Biochemist: What surface of the target does this antibody Fv cover?

Structural biologist: It covers a mostly helical face of a Clostridium protein containing an RNA polymerase sigma-70 region 2 domain. The heavy chain lies toward the target's N-terminal end, and the light chain spreads over a neighbouring patch rich in aromatic side chains. All structures and binding outcomes here are computational estimates, and none has been measured.

Biochemist: The target sequence is: MLENINEQVMIIKNDKERVSLFINEYKQFIIAYCNKSLKRYIDINNDDEYSIALMAFYESIKSYDISKGSFFSYAQRVIKFRLIDYYRKNKTLLNEKSIEEDKENKDKFF

The starting design is: VH: QVQLLESGAVLARPGTSVKISCKASGFSITYYPLHWVKQRPGQGLEWIGGNYHVYDRVMYDPKFQGRVTITADTSTSTVFMELSSLRSEDTAVYYCARQGNGQLDYWGQGTLVTVSS VL: DIQMTQSPSSLSASVGDRVTITCKASQDILLILSWYQQKPEKAPKSLIYYASFLQDGVPSRFSGSGSGTDYTLTISSLQPEDFATYYCLQSLSNPWTFGGGTKVEIK

This is the structural model for those sequences.
Amino acid sequence: MLENINEQVMIIKNDKERVSLFINEYKQFIIAYCNKSLKRYIDINNDDEYSIALMAFYESIKSYDISKGSFFSYAQRVIKFRLIDYYRKNKTLLNEKSIEEDKENKDKFF
Amino acid sequence: QVQLLESGAVLARPGTSVKISCKASGFSITYYPLHWVKQRPGQGLEWIGGNYHVYDRVMYDPKFQGRVTITADTSTSTVFMELSSLRSEDTAVYYCARQGNGQLDYWGQGTLVTVSS
Amino acid sequence: DIQMTQSPSSLSASVGDRVTITCKASQDILLILSWYQQKPEKAPKSLIYYASFLQDGVPSRFSGSGSGTDYTLTISSLQPEDFATYYCLQSLSNPWTFGGGTKVEIK
């Protein structure tokens, strides 16, 4: 009966074209979640966070099943973990390169 | 330019059916879902359902499922809504609207359906 | 079904006032909330989607915020053309559900 988002993901997950259309529909949601999580506006053209979140969203579609609950809740958790992992690795990398970095760009975390 | 043009006002008797149309231009109804929204006089907005042609699916609010049929004709870029067993509370303006970015980004002008005895 | 409780149901304000309208969802809607403006005898017009993004052509005095169950539409400096009824919509879960509306009247 239900044509909700959770079952929509189950229908499309193995169809590349349908997955692409689904991602395009919700790519601004990914940006909204990143902005909220990071408490700043990300620059989708220059910030790694968007690319990381987009890939996490794609992986969420491929790994989703009904036992994971709400798809969007699951996707947000996967995005959150990937961003945390990125910052842990990027913080280490930034510390190694911080001698040369300009810290005036407070809207980015690399 | 995105446009949604709905069919003209309808006067109908209780117990009959009405079928109204929404012709789309400036985008493909194959890729952008079209939804129907009801507004009774002086009342708020109520979602009826949506046609997801790319997924070969139509979704309905359960309150309407059984009386409403939403169909599409891609050759004419038109989505239809048929409401059967009409009642007085079906008197309303019916809007079609396009789904983009998880919301209803473009709306038709509305079709007034009046059900009177 | 997700219930959307919109408040206030109506308000009166003067040109230049800051106006705040709220929507509360009966469960977490994960930022999948949009705002619409409807003037008398006209179709609704999209203002904001995914809680905080401005639809193209919408003046920057409109903004959206919130998360979880609580969302807010703000008009930073009310203009005469902002006289309208405003609706929120959750589009996370079927059926999609609108808030009851907020009628904004200019004093």

Numbering runs sequentially along each chain, without an antibody numbering scheme. Is heavy-chain D56G likely to hurt the interaction?

Structural biologist: No, the predicted interaction stays about the same. Neither Asp56 nor the glycine replacing it keeps a steady contact with the target, so this CDR-H2 side chain seems to contribute little. The starting sequence remains the working design.

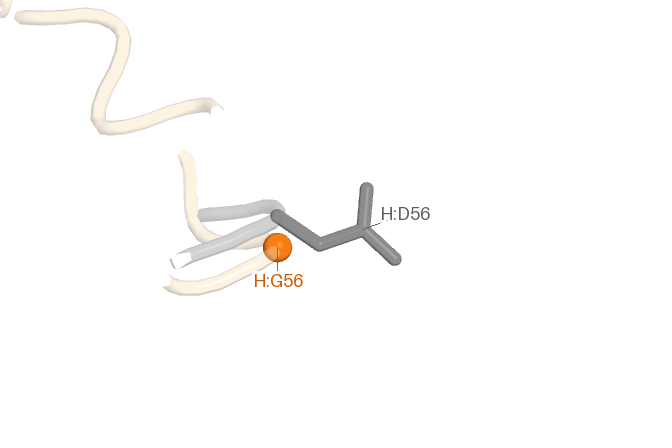
Heavy-chain D56G, with the old side chain gray and the new one orange; target residues, blue in these close-ups, are too distant to appear here. Dashes in these pictures mark polar contacts in a single prediction; some don't hold up in repeat predictions, and the text doesn't count them.

Biochemist: Does light-chain F53I leave the target bound more firmly?

Structural biologist: Yes, more firmly, according to the prediction. In CDR-L2, Phe53 rests against the target's Gln28, Ile31 and Ala32. Isoleucine keeps Gln28 and Ala32 but gives up Ile31, while light-chain Leu31 shifts from the target's Ala32 to Phe29. A compact, branched side chain may sit more comfortably against this helix than a broad ring. The mutant becomes the working design.

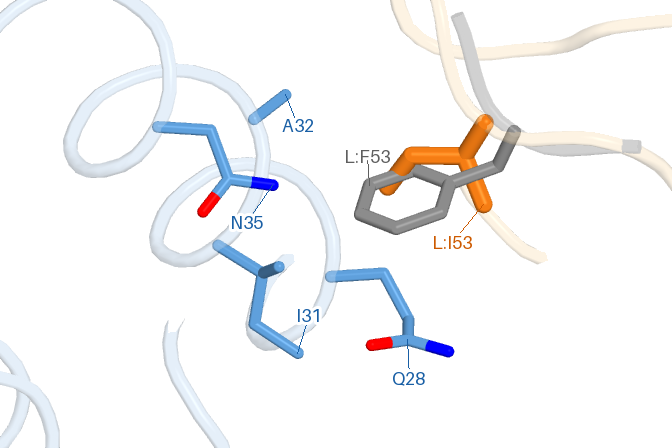
Light-chain F53I beside target Gln28, Ile31, Ala32 and Asn35.

Biochemist: Where does heavy-chain Y55L/light-chain I32L fall: stronger binder, weaker binder or no change?

Structural biologist: Stronger binder, as modelled. Heavy-chain Tyr55 in CDR-H2 touches the target's Gln8, Ile12 and Arg18, whereas leucine keeps only Gln8. In CDR-L1, Ile32 lies against the target's Phe29 and Phe72, and leucine retains just Phe72 in this model. The contacts shrink, so they don't explain the gain, and neither replacement can be credited alone. Both carry forward.

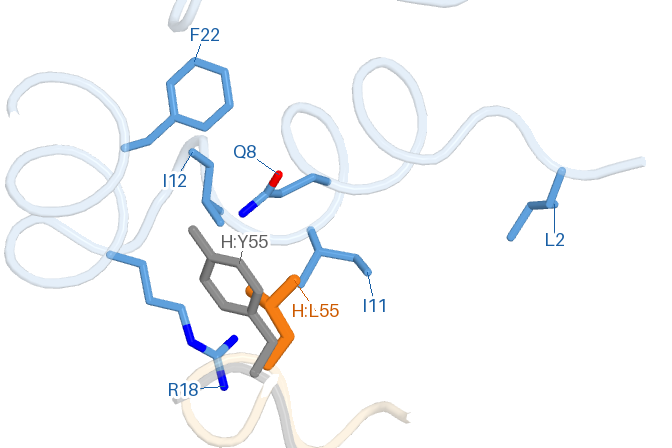
Heavy-chain Y55L with nearby target residues, including Gln8, Ile12 and Arg18.

Biochemist: Could heavy-chain G102S/Q103N cost the binder some of its grip?

Structural biologist: Yes, the predicted grip loosens drastically. In the working design, the backbone of Gly102 in CDR-H3 hydrogen-bonds to the target's Glu25, which heavy-chain Gln103 only grazes. The mutant has no reliably placed complex, so its contacts can't be read. Adding a side chain where the backbone approaches Glu25 could crowd the loop, though the two replacements aren't separated here. Neither is kept.

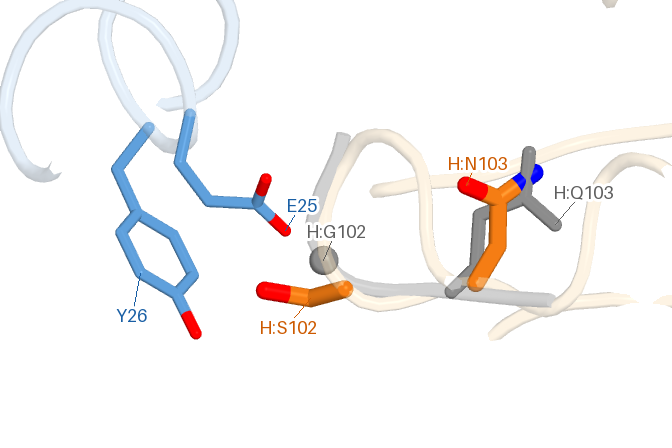
Heavy-chain G102S/Q103N overlaid on the earlier pose, near target Glu25 and Tyr26.

Biochemist: Would heavy-chain V54L harm the interaction?

Structural biologist: Yes, it likely hurts it. Val54 in CDR-H2 makes a backbone hydrogen bond to the target's Arg18 and nestles against Leu21. Leucine preserves the bond but leans on Arg18 instead of Leu21, and heavy-chain Tyr52 picks up the target's Gln8. The shorter valine apparently suits the hydrophobic contact with Leu21 better, and it stays.

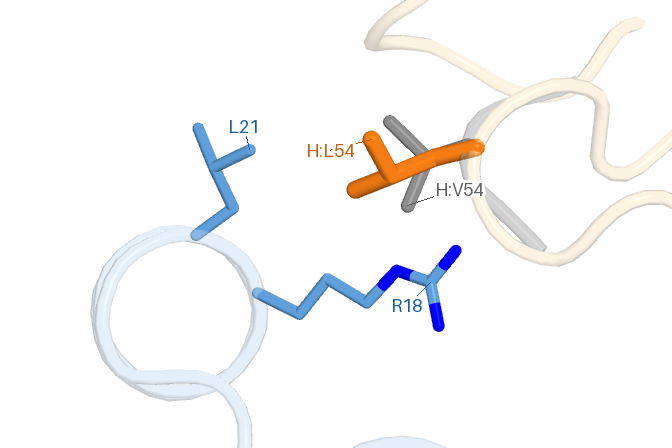
Heavy-chain V54L next to target Arg18 and Leu21.

Biochemist: Is the target held more firmly with heavy-chain V54L/G102A than with the working design?

Structural biologist: No, far less firmly in the prediction. Leu54 again trades the target's Leu21 for Arg18, and now loses the backbone hydrogen bond too. Heavy-chain Tyr52 again meets Gln8. Ala102 keeps the backbone bond to the target's Glu25 and adds contact with Tyr26. Since the drop exceeds that of V54L alone, even a methyl group at position 102 may strain the fit. Both replacements are dropped.

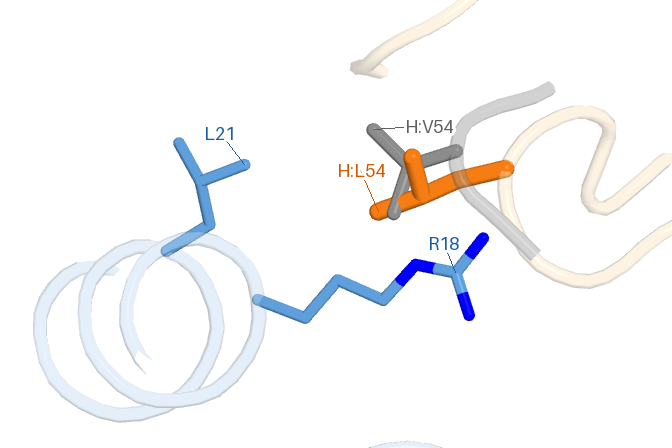
The V54L site of heavy-chain V54L/G102A, with target Arg18 and Leu21.

Biochemist: How would you sort light-chain Y49D: stronger, weaker or unchanged?

Structural biologist: Much weaker, by the calculation. Tyr49, a framework residue just before CDR-L2, lies against the target's Gln28 and hydrogen-bonds to it. With aspartate, no dependable binding pose emerges. A short, charged side chain probably cannot cover Gln28 and is costly to shield from water. The working design stands.

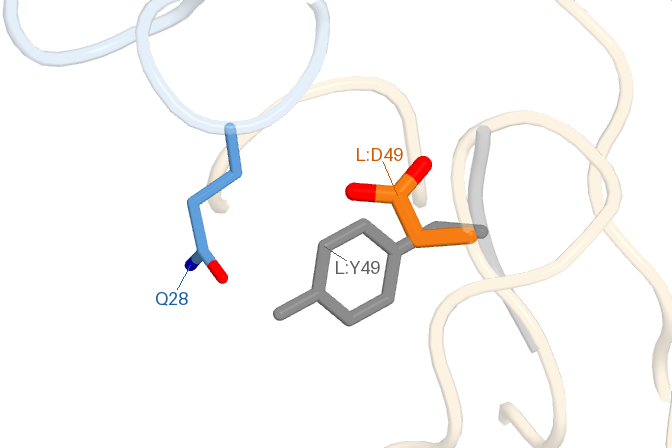
Light-chain Y49D superimposed on the earlier pose, with target Gln28.

Biochemist: Might light-chain Y50M loosen the grip?

Structural biologist: Yes, the grip is expected to loosen. Tyr50 in CDR-L2 sits among the target's Tyr26, Gln28 and Phe29 and hydrogen-bonds to the backbone of Glu25. Methionine reaches the same side chains but lacks that bond. Light-chain Leu32 gains the target's Tyr26, but light-chain Leu31 loses Phe29 and Tyr33, and light-chain Tyr49 loses its bond to Gln28. A rigid ring may organize this region better than a flexible chain. Tyr50 is retained.

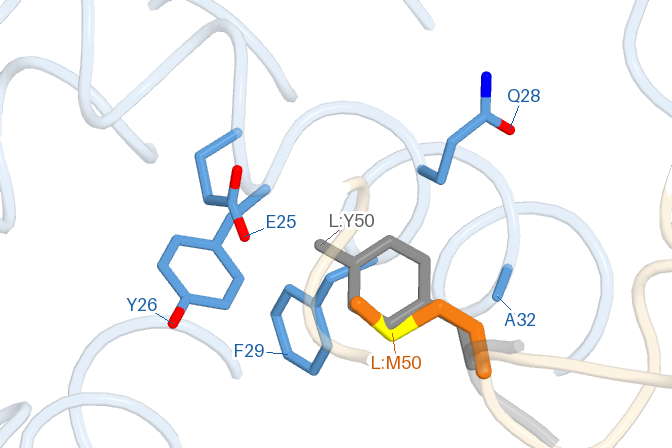
Light-chain Y50M among target Glu25, Tyr26, Gln28 and Phe29.

Biochemist: Is light-chain L92P likely to damage the interaction?

Structural biologist: No, it should actually help, going by the prediction. Leu92 in CDR-L3 only brushes the target's Ile5 and Phe72, while proline settles against both. Its ring offers a compact nonpolar surface and may also stiffen the loop. In the heavy chain, Tyr52, Leu55 and Arg57 gain the target's Leu2, Arg18 and Met1, respectively. Light-chain Leu31 lets go of Phe29, and light-chain Tyr49 loses its bond to Gln28. This mutant is now the working design.

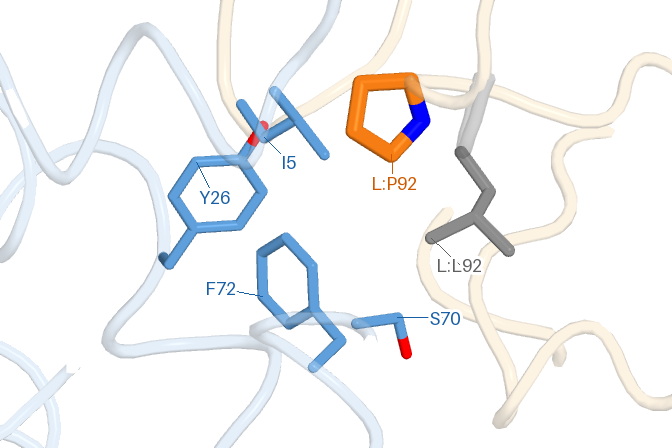
Light-chain L92P with target Ile5, Tyr26, Ser70 and Phe72.

Biochemist: Does light-chain Y50R hold the target more firmly?

Structural biologist: No, far less firmly, as computed. Tyr50 has its bond to the target's Glu25 backbone and its packing against Tyr26, Gln28 and Phe29, whereas the arginine mutant cannot be positioned with confidence. Although Glu25 is close, this largely aromatic site probably accommodates a flexible, charged side chain poorly. The replacement is set aside.

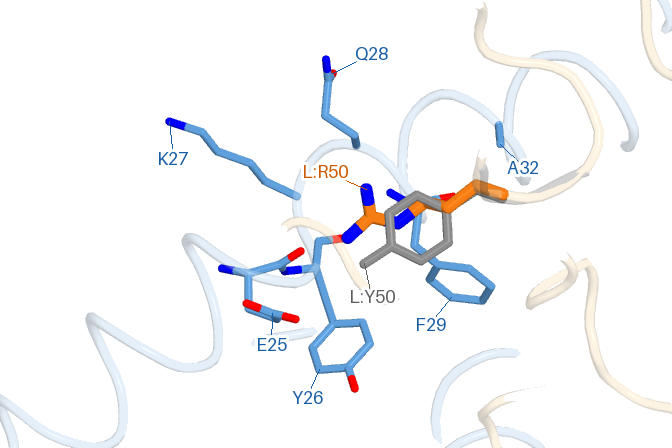
Light-chain Y50R laid over the earlier pose, with target Glu25, Tyr26, Gln28 and Phe29.

Biochemist: Which bin takes light-chain Y49I: stronger, weaker or no change?

Structural biologist: Stronger binder, in the prediction. Tyr49 now simply rests on the target's Gln28, and isoleucine does likewise. Heavy-chain Met59 gains the target's Asn4, and heavy-chain Gly102 adds a backbone-to-backbone hydrogen bond with Glu25, while light-chain Tyr50 loses its bond to that backbone. Taken with the aspartate result, this suggests position 49 needs nonpolar bulk more than a hydroxyl, and that the smaller isoleucine lets the interface resettle. It joins the working design.

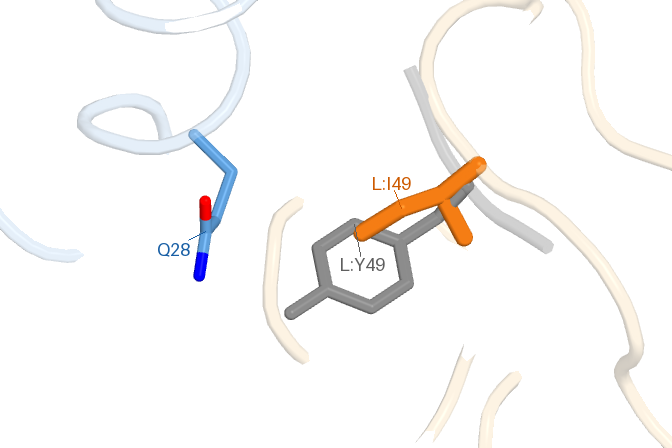
Light-chain Y49I alongside target Gln28.

Biochemist: Could light-chain I53V cost any grip?

Structural biologist: Yes, the modelled grip loosens sharply. Ile53 spans the target's Gln28 and Ala32, but valine, one carbon smaller, loses Gln28 and scarcely reaches Ala32. Heavy-chain Met59 also parts from the target's Asn4. The position seems to have a narrow size preference, with phenylalanine bulkier than ideal and valine too short. Isoleucine stays.

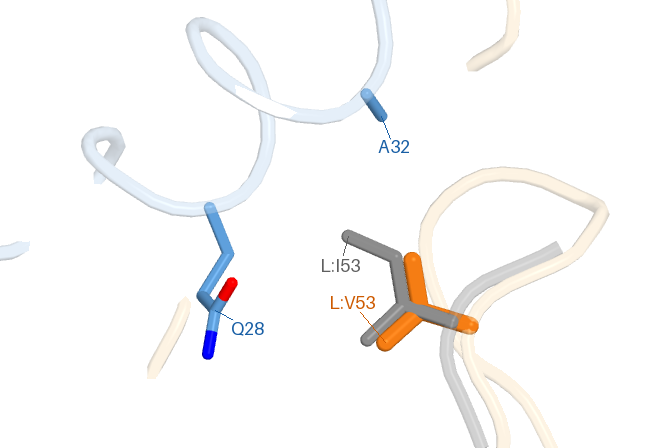
Light-chain I53V facing target Gln28 and Ala32.

Biochemist: Would light-chain L32R hurt the interaction?

Structural biologist: Yes, it is predicted to hurt badly. In the current working design, Leu32 touches both Phe29 and Phe72 of the target. With arginine, the modelling finds no trustworthy arrangement of the complex. Burying a long, charged group against those rings is a plausible cause, so leucine remains.

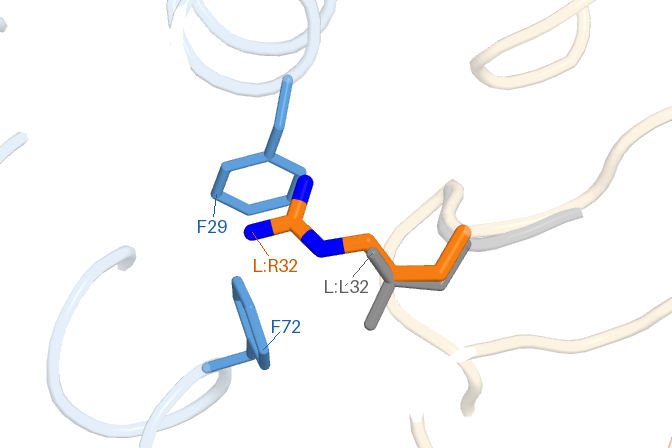
Light-chain L32R placed on the earlier pose, with target Phe29 and Phe72.

Biochemist: Does heavy-chain L55W/light-chain Y50L give a firmer hold?

Structural biologist: No, the predicted hold is far weaker. Heavy-chain Leu55 lies against the target's Gln8 and Arg18, and light-chain Tyr50 against Gln28 and Phe29. The mutant's placement is too uncertain to assign new contacts. Tryptophan may be too bulky, and losing the tyrosine ring would fit the other results at light-chain position 50, but their effects can't be separated. Neither is adopted.

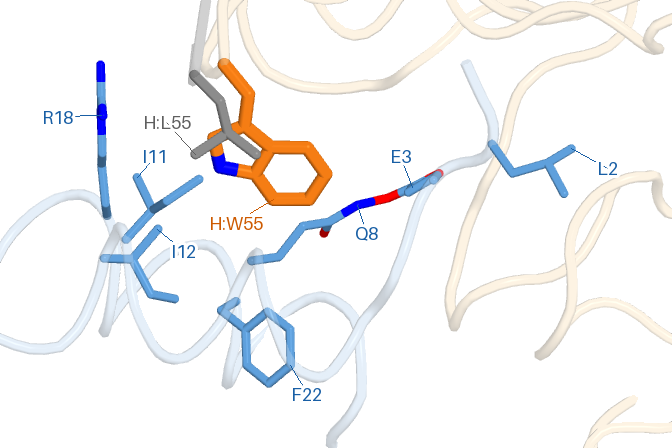
Heavy-chain L55W near target residues including Gln8, Ile12 and Arg18.

Biochemist: Is heavy-chain G102I a stronger binder, a weaker one or no different?

Structural biologist: A much weaker binder, computationally. Gly102 uses its backbone to hydrogen-bond with both the backbone and side chain of the target's Glu25. Isoleucine yields no convincing pose. Together with the serine and alanine mutants, this suggests the loop needs glycine's small size or backbone freedom. Glycine is kept.

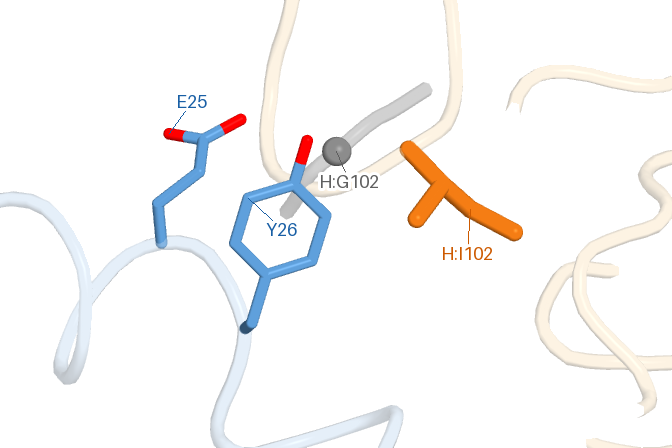
Heavy-chain G102I overlaid on the earlier pose, beside target Glu25 and Tyr26.

Biochemist: Which design comes out best overall?

Structural biologist: The one combining heavy-chain Y55L with light-chain I32L/Y49I/F53I/L92P. It is predicted to bind far better than the start, with a confidently modelled interface.

Its sequence is: VH: QVQLLESGAVLARPGTSVKISCKASGFSITYYPLHWVKQRPGQGLEWIGGNYHVLDRVMYDPKFQGRVTITADTSTSTVFMELSSLRSEDTAVYYCARQGNGQLDYWGQGTLVTVSS VL: DIQMTQSPSSLSASVGDRVTITCKASQDILLLLSWYQQKPEKAPKSLIIYASILQDGVPSRFSGSGSGTDYTLTISSLQPEDFATYYCLQSPSNPWTFGGGTKVEIK

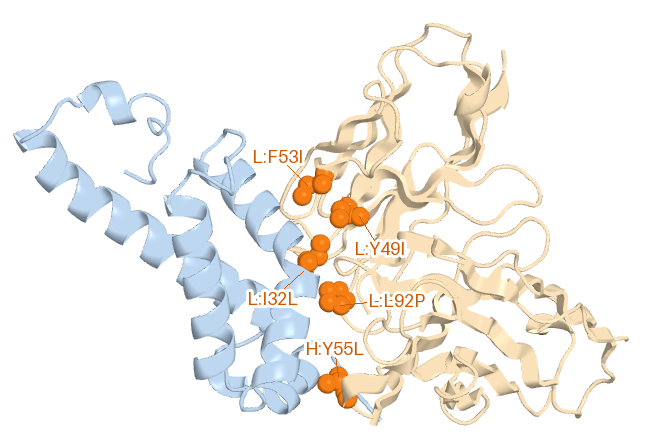
The whole final complex, with the target pale blue, the binder pale orange and side chains that differ from the start as orange spheres.

Biochemist: So what does this target want from a binder?

Structural biologist: The predictions favor closely fitted, uncharged side chains in the light chain. That means isoleucine at 49 and 53 around the target's Gln28 and Ala32, tyrosine at 50 against Gln28 and Phe29, and proline at 92 against Ile5 and Phe72. Leucine suits position 32, against Phe29 and Phe72, although its benefit is only seen together with heavy-chain Leu55.

In the heavy chain, they favor glycine at 102, where the backbone bonds to the target's Glu25, and valine at 54, bonding through its backbone to Arg18. Position 56 appears to matter little.

They disfavor the charged residues tried at light-chain 32, 49 and 50, removing the ring at light-chain 50, shortening light-chain 53 to valine, and enlarging heavy-chain 54 or 102.